An arginine-rich pocket with a greasy floor

This site asks a binder to do two jobs at once. The target is a secreted protein from Paracoccaceae, and the surface in question pairs a nonpolar patch of aliphatic and aromatic side chains with a ring of arginines. A binder must bury oily groups in the patch and still offer negative charge to the arginines around it. The structures and the rankings described here are both computer predictions; nobody has measured binding.

Target sequence: MWKAPIAAALAALLFSPAHAADWISEDGFVVHQTGPASFEVPWRGRSAVRDFWCAAGSYVRYELNLPGTTRVYRTSAVPRRSGQAMRFSLSPANAQPTGLAVIGSPKGLRAAHAVTFCDR

Starting binder, a 66-residue minibinder: MKNYNATVIFPNADDSERADVLLMEVDDVADREEAYRYVLRELKEHGYDSPKHLNARQISLVEFKQ

Computed backbone of the complex, before any changes:
Amino acid sequence: MWKAPIAAALAALLFSPAHAADWISEDGFVVHQTGPASFEVPWRGRSAVRDFWCAAGSYVRYELNLPGTTRVYRTSAVPRRSGQAMRFSLSPANAQPTGLAVIGSPKGLRAAHAVTFCDR
Amino acid sequence: MKNYNATVIFPNADDSERADVLLMEVDDVADREEAYRYVLRELKEHGYDSPKHLNARQISLVEFKQ
């Protein structure tokens, strides 16, 4: 009777790839999910701050399927030391400066704005 | 009303560290011409109007929709 539902639920859990930690951007940056609303972009050599934001915005827009108005916050310290990943969150709680020049006061970037760095 | 993401590039600013890329959000404007005038005003008010800043300056305005 009830034993078959348990087996079906376990099988569904085994085939749930949405919790895989890694995504690869079109520019070849890897994005590691680090929590329900947090992720990081590892350093891959010659990377400008805007390249990390391109990867972050693309992840939020295209893997997470969130609107372009979604704010993405940097949570790793400025400046980034050579070899260190850049960390991000959808929550403003531990927001750091973006590492870019900004007029106005938003701590994060709109995902759509971050994606514009992928074109250059 | 419309909203724009603005990116300004100053390829001839002295800072080779690429502090020559500037971002701002331009919200609640009627059209792209109004957004552009707002960007120009903000650049002047924040001191981004020296000859090096103006030389080959690039302004990207991308309307975004919700």

In the starting model, the binder's second strand did most of the work. Leu22, Leu23 and Met24 lay against the target's nonpolar residues, among them Ile103, Leu109 and Phe117, while the backbone of Leu23 paired with Ala101 and Ile103. Binder Glu25 and Asp27 formed salt bridges with target arginines, Glu25 with Arg71 and Arg110 and Asp27 with Arg110. On the first strand, Asn5, Ala6 and Thr7 met target His113 and Arg110. Phe64, in a loop, covered Thr69 and Arg110.

Once the mutant with p.Val21Ile and p.Val62Asp was considered, predicted binding increased relative to the starting design. Val21, on the second strand, had touched target Phe117; Ile21 reached Arg50 as well. Val62, on the third strand, had no steady partner, whereas Asp62 formed a salt bridge with target Arg120. A new acid beside an arginine probably helped, though the edits were not separated. Both were carried forward.

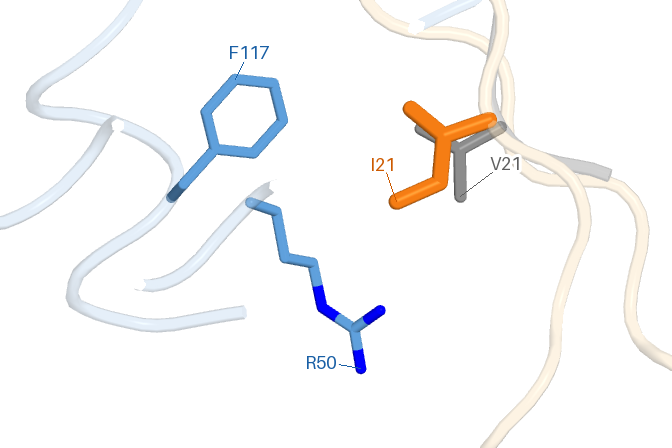
p.Val21Ile beside target Arg50 and Phe117, with the old side chain in gray, the new one in orange and the target in blue. The close-ups each come from a single predicted structure, whose polar contacts are dashed; only those that persist from model to model count as bonds in the text.

Next entry: p.Ile21Met, p.Leu23Met and p.Phe64Gly, with no predicted change from the best design so far. Met21 kept Arg50 and Phe117 and added Arg120. Met23 kept its backbone pairing but lost contact with Leu100, Val102 and Leu109, and Gly64 gave up most of the loop's cover over Thr69 and Arg110. Methionine is also nonpolar and similar in size to leucine, which may be why the strand tolerated it. The best design stayed as it was.

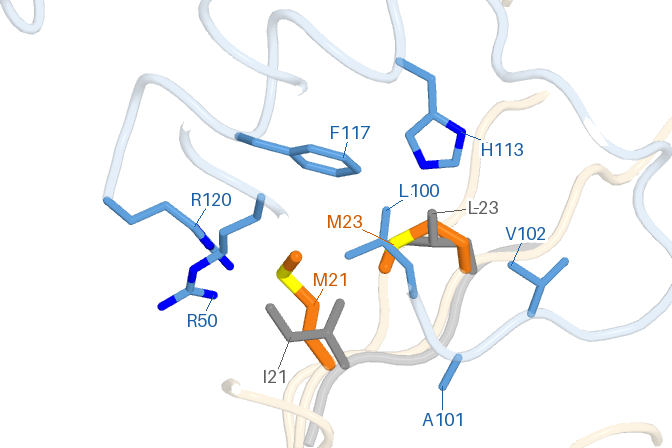
p.Leu23Met and p.Ile21Met near target Arg50, Leu100, Ala101, Val102, His113, Phe117 and Arg120.

Introduced into the best design so far, p.Leu23Lys with p.Phe64Trp produced a large predicted loss in binding. Leu23 had been buried against target Leu100, Val102, Leu109, His113 and Phe117; with Lys23 and Trp64 the model could not settle on a placement for the binder. A likely reason is that lysine brings positive charge into a nonpolar pocket edged with arginines. The contribution of Trp64 was not isolated, and the mutant was set aside.

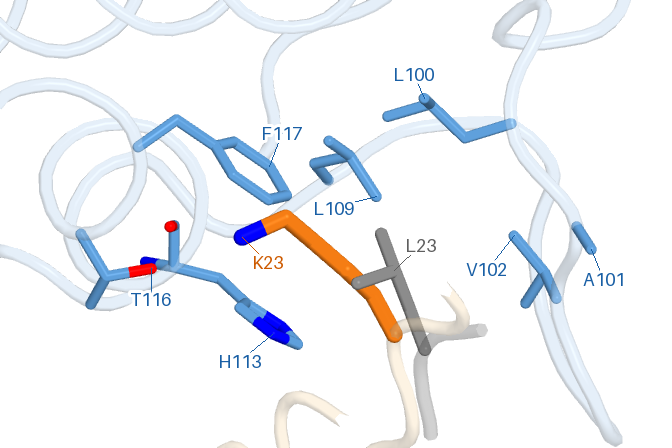
p.Leu23Lys laid onto the earlier design's pose, near target Leu100, Ala101, Val102, Leu109, His113, Thr116 and Phe117.

Following p.Ala6Phe and p.Leu23Phe, the target was predicted to be bound far worse than by the best design so far. Ala6, on the first strand, had used its backbone to hydrogen-bond with target His113, and Leu23 had filled the nonpolar patch. Neither arrangement could be modelled with confidence afterwards. Phenylalanine is nonpolar but bulkier than either residue it replaced, so crowding is a fair inference. The best design was kept.

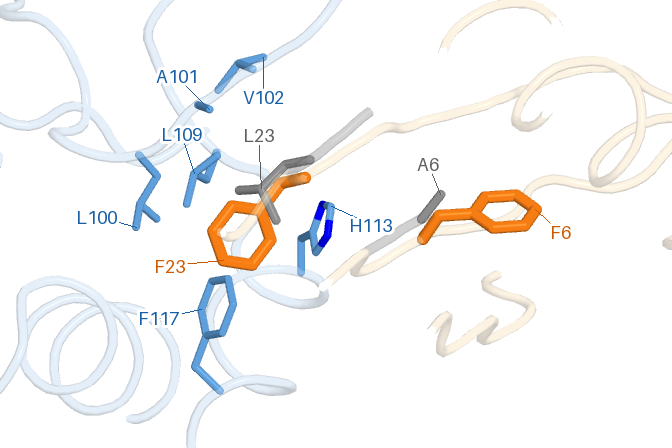
p.Leu23Phe and p.Ala6Phe laid onto the earlier design's pose, near target Leu100, Ala101, Val102, Leu109, His113 and Phe117.

After p.Leu23Phe, p.Glu42Asp and p.Lys65Tyr, the binder showed a large predicted loss in affinity. Glu42, on the helix, had only grazed target Ile103, and Lys65 had no steady partner, so Leu23 was the one with most to lose. No reliable pose emerged. Phe23 had now accompanied a heavy loss with different partners, which fits the idea that its bulk is poorly accommodated, without proving it. Nothing was carried forward.

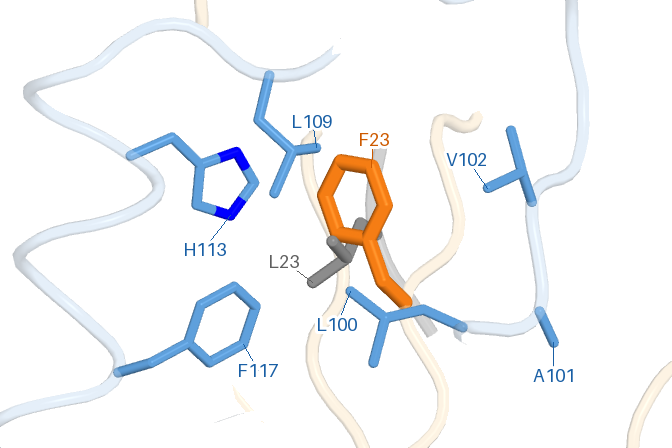
p.Leu23Phe near target Leu100, Ala101, Val102, Leu109, His113 and Phe117.

Computed for p.Glu17Asp and p.Gln66Leu against the best design so far, the outcome was flat for binding. Asp17, in a loop, made only slight contact with target Arg46 and Arg50, much as Glu17 had with Arg50. Leu66 touched Thr69 and Arg110 lightly where Gln66 had sat firmly on Thr69. The salt bridge from Asp62 to Arg120 also disappeared. These were edge contacts, which may explain the small effect. The best design did not change.

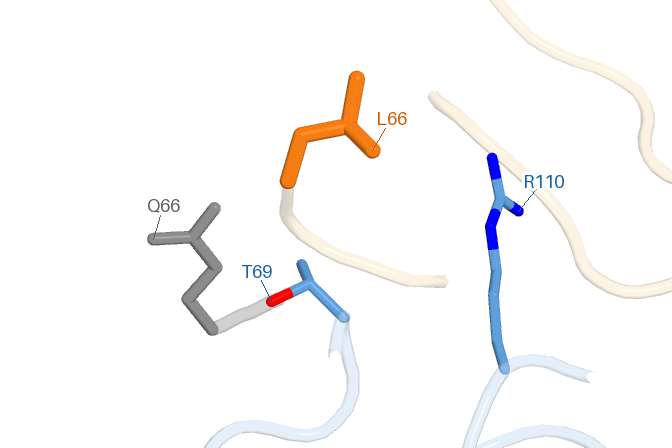
p.Gln66Leu near target Thr69 and Arg110, with the old binder laid onto the new pose.

Once the mutant with p.Leu22Asn and p.Gln66Tyr was considered, predicted binding decreased relative to the best design so far. Leu22 had lain against target Ala101, Val102 and Ile103; Asn22 only brushed Ala101 and Ile103. Tyr66 kept Thr69 and gained a hydrogen bond to Arg110, which did not make up the difference. Asparagine's polar side chain probably suits this nonpolar stretch poorly. The mutant was dropped.

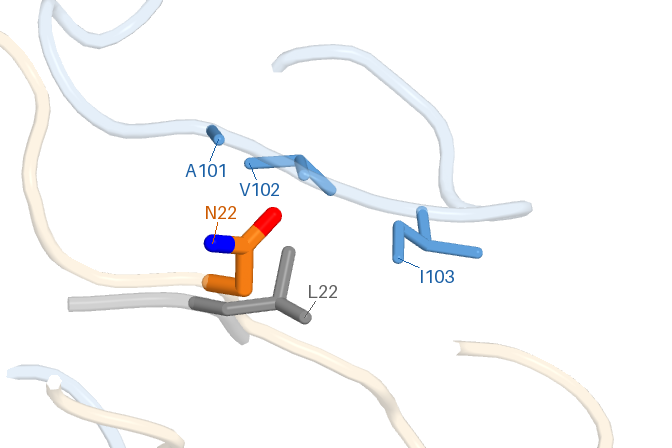
p.Leu22Asn near target Ala101, Val102 and Ile103.

Next entry: p.Glu17Lys, p.Leu22Val and p.Ser60Glu, a predicted improvement on the best design so far. The backbone of Lys17 hydrogen-bonded to target Arg50. Val22 kept Ile103 though it gave up Ala101 and Val102. On the third strand, Ser60 had hydrogen-bonded to Arg120, and Glu60 formed a salt bridge with it, while Asp62 lost that partner. Opposite charge at Arg120 is a plausible source of the gain, but the edits came together. All three were carried forward.

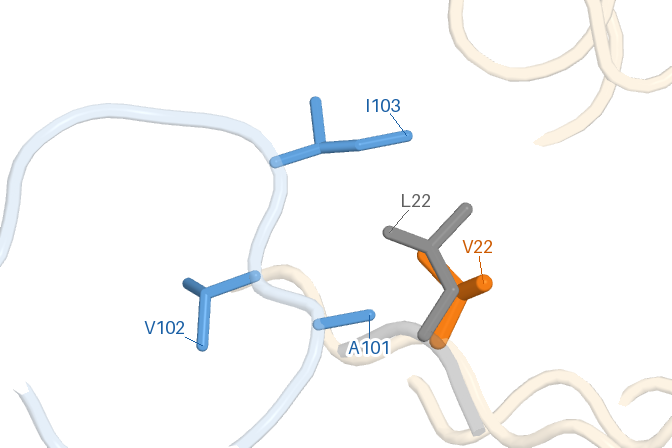
p.Leu22Val near target Ala101, Val102 and Ile103.

Introduced into the best design so far, p.Leu23Glu, p.Met24Leu and p.Phe64Trp produced a large predicted loss in binding. Leu23 had rested on target Leu109, His113 and Phe117, Met24 on Ile103, and Phe64 on Thr69 and Arg110. The modelled complex became uncertain throughout. Glutamate's charge suits arginines but probably not the nonpolar surface under position 23. The other edits may have contributed, and none was kept.

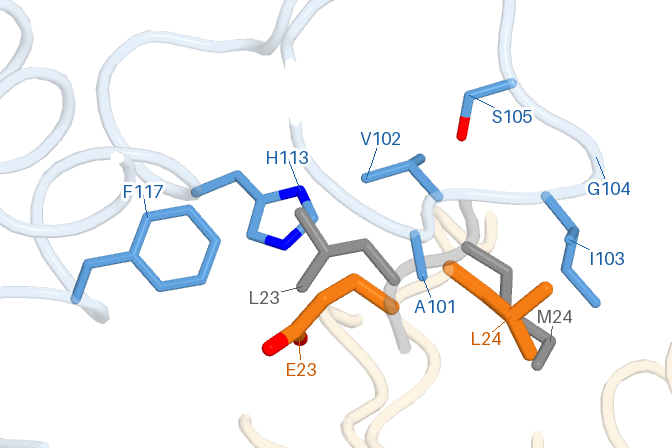
p.Leu23Glu and p.Met24Leu near target Ala101, Val102, Ile103, Gly104, Ser105, His113 and Phe117.

Following p.Ala19Leu, p.Leu23Val and p.Glu25Leu, the target was predicted to be bound far worse than by the best design so far. Glu25 had formed salt bridges with target Arg71 and Arg110, and Ala19 had sat lightly by Arg50. No dependable pose remained. Leucine at position 25 cannot answer the arginines' charge, which is a reasonable suspicion rather than a proven cause. The best design stood.

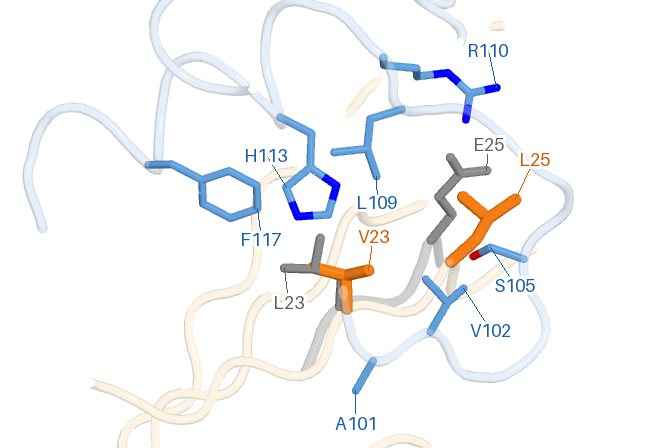
p.Leu23Val and p.Glu25Leu near target Ala101, Val102, Ser105, Leu109, Arg110, His113 and Phe117.

After p.Glu42Lys and p.Phe64Leu, the binder showed a predicted gain in affinity over the best design so far. Lys42 lay more firmly against target Ile103 than Glu42 had, and Leu64 covered the same Thr69 and Arg110 as Phe64. Removing a negative charge from beside a nonpolar residue may have helped, but the gain cannot be assigned to either edit. Both were carried forward.

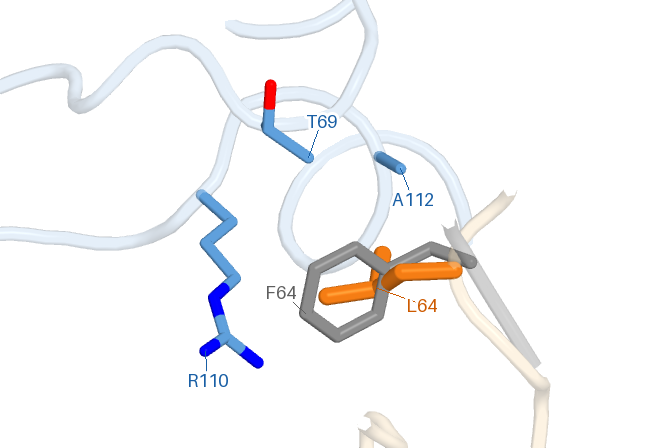
p.Phe64Leu near target Thr69, Arg110 and Ala112.

Computed for p.Glu25Phe, p.Tyr48Ile and p.Leu64Phe against the best design so far, the outcome was strongly negative for binding. Glu25 had bridged Arg71 and Arg110, and Tyr48 had leaned on Ile103; the new side chains had no trustworthy placement. Phe64 had served in earlier designs, so it is an unlikely sole culprit. Losing the acid at position 25 is the more plausible one. The mutant was rejected.

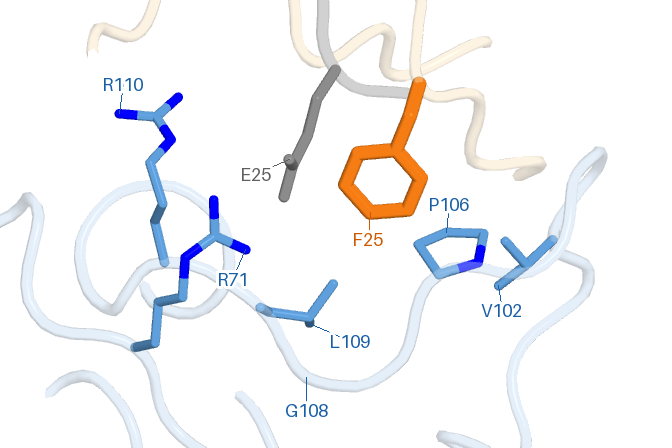
p.Glu25Phe near target Arg71, Val102, Pro106, Gly108, Leu109 and Arg110.

Once the mutant with p.Leu23Val and p.Asp27Leu was considered, predicted binding decreased relative to the best design so far. Val23 kept its backbone pairing and met Val102 and His113, but lost Leu109 and Phe117. Leu27 made no steady contact where Asp27 had bridged Arg110, and the hydrogen bond from Asn5 to Arg110 went too. A shorter side chain and a missing charge both fit the loss. Neither edit was kept.

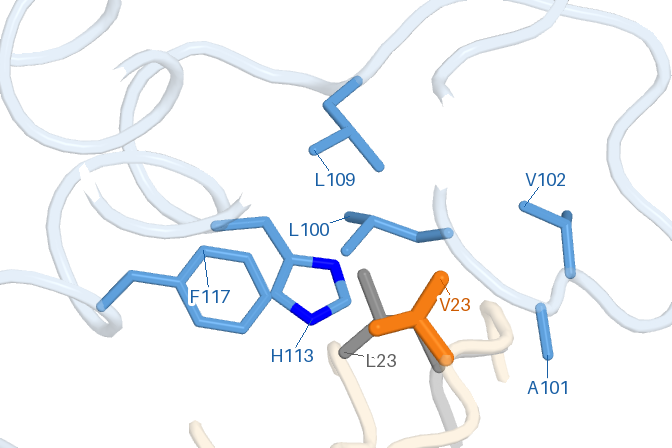
p.Leu23Val near target Leu100, Ala101, Val102, Leu109, His113 and Phe117.

Next entry: p.Leu23Asn and p.Glu25Ala, a large predicted regression from the best design so far. The edits replaced a nonpolar side chain with a polar one and removed the acid facing Arg71 and Arg110. The model no longer gave a confident interface. Either change could plausibly do harm, and the pair does not say which mattered more. The best design remained.

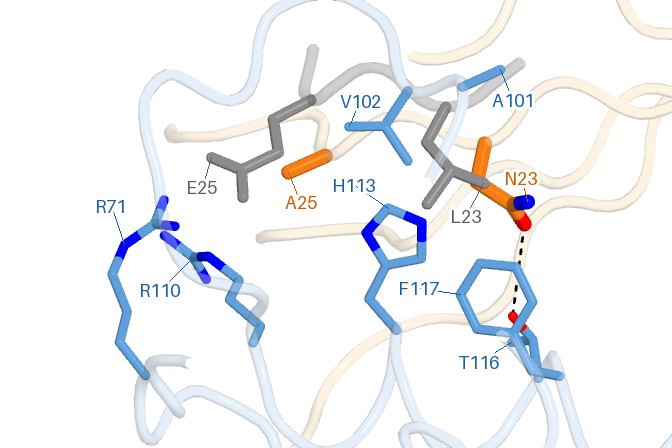
p.Leu23Asn and p.Glu25Ala near target Arg71, Ala101, Val102, Arg110, His113, Thr116 and Phe117.

Introduced into the best design so far, p.Glu25Asp and p.Glu34Ala produced no net predicted change in binding. Asp25 kept the salt bridges with target Arg71 and Arg110, losing only Pro106. Position 34, on the helix, faced no target residue before or after. Keeping the negative charge probably explains why the shorter acid was tolerated. The best design was left alone.

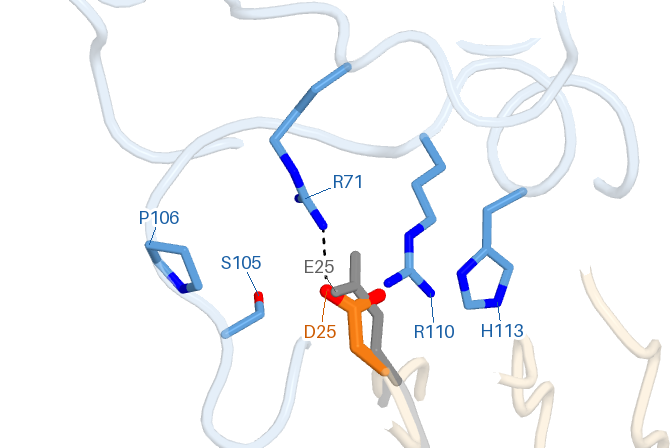
p.Glu25Asp near target Arg71, Ser105, Pro106, Arg110 and His113.

Following p.Asn5Gln and p.Ala6Gln, the target was predicted to be bound far worse than by the best design so far. Gln5 exchanged its hydrogen bond to Arg110 for ones to the backbone of Ala112 and His113. Gln6 kept its own backbone bond to His113, yet Glu25 lost its salt bridge with Arg110. The longer side chains may have disturbed a tight strand, though the contacts alone do not account for so large a drop. The mutant went no further.

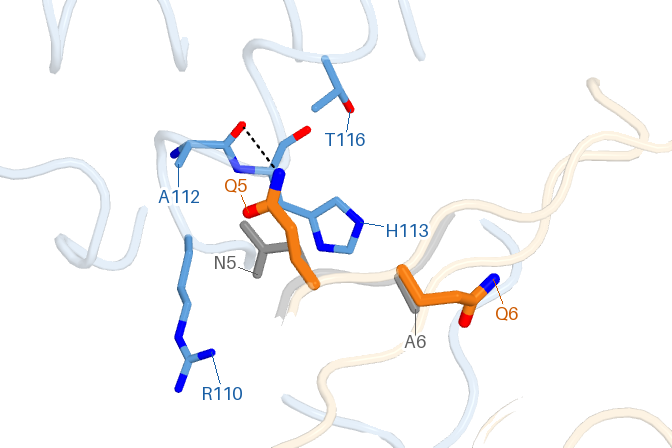
p.Asn5Gln and p.Ala6Gln near target Arg110, Ala112, His113 and Thr116.

After p.Glu34Ala and p.Lys65Pro, the binder showed a predicted gain in affinity over the best design so far. Neither position, one on the helix and one in a loop, had a steady target contact before or after. The contacts therefore do not explain the gain. Both edits were carried forward.

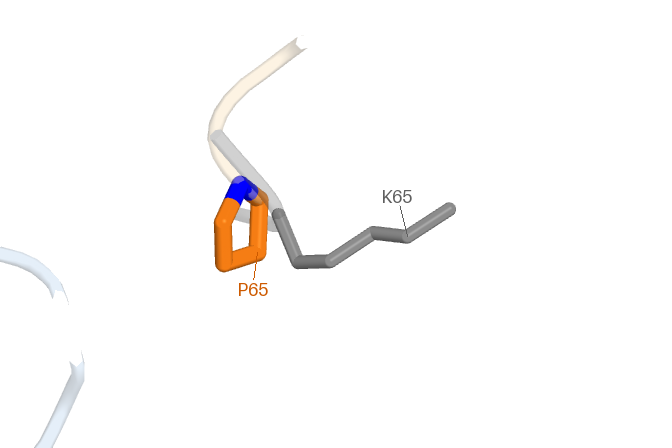
p.Lys65Pro, with no target residue close enough to be drawn.

Computed for p.Ala6Thr and p.Glu25Trp against the best design so far, the outcome was strongly negative for binding. Thr6 kept the backbone bond to His113. Trp25 touched Arg71, Pro106, Leu109 and Arg110 and hydrogen-bonded to His113, but the salt bridges were gone, and binder Arg18 lost its contacts with Arg50, Asp51 and Arg120. Tryptophan adds surface but no negative charge, which probably matters here. The edits were discarded.

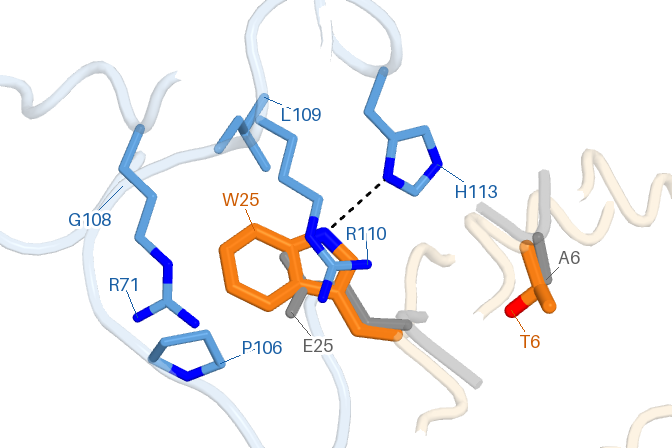
p.Glu25Trp and p.Ala6Thr near target Arg71, Pro106, Gly108, Leu109, Arg110 and His113.

The best design overall was therefore the one that had taken up p.Glu34Ala and p.Lys65Pro on top of the earlier accepted edits. It was predicted to bind far better than the starting design.

Final binder: MKNYNATVIFPNADDSKRADIVLMEVDDVADREAAYRYVLRKLKEHGYDSPKHLNARQIELDELPQ

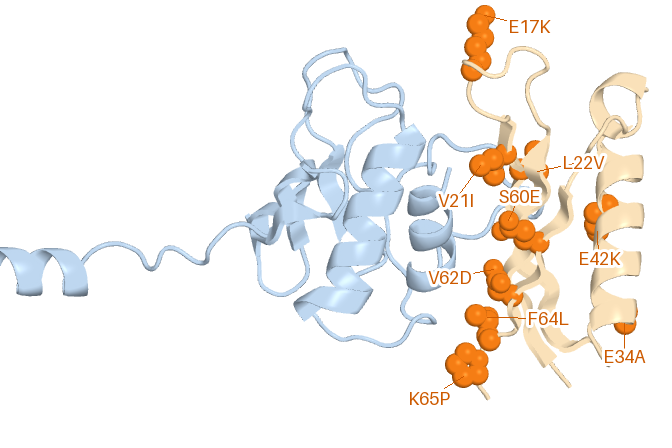
The whole final complex, with the target in pale blue, the binder in pale orange and the side chains that differ from the start as orange spheres.

For this target, the predictions favor a nonpolar, leucine-sized residue at binder position 23, facing Leu109, His113 and Phe117. Methionine was tolerated in company; lysine, glutamate, asparagine, phenylalanine and valine all came with losses, though always alongside other edits. Position 22 favors a nonpolar side chain against Ile103, with valine acceptable and asparagine doubtful. Position 25 favors an acid for Arg71 and Arg110: aspartate held level, while every uncharged replacement accompanied a large loss. Asp27 looks worth keeping for Arg110, and Glu60 for Arg120, on thinner evidence. Position 6 is best left as alanine, since phenylalanine, glutamine and threonine each appeared in much weaker mutants. Position 64 is more forgiving, and leucine there sat in the best design. The predictions advise against charge or extra bulk at position 23, and against giving up the acid at 25 for more surface contact.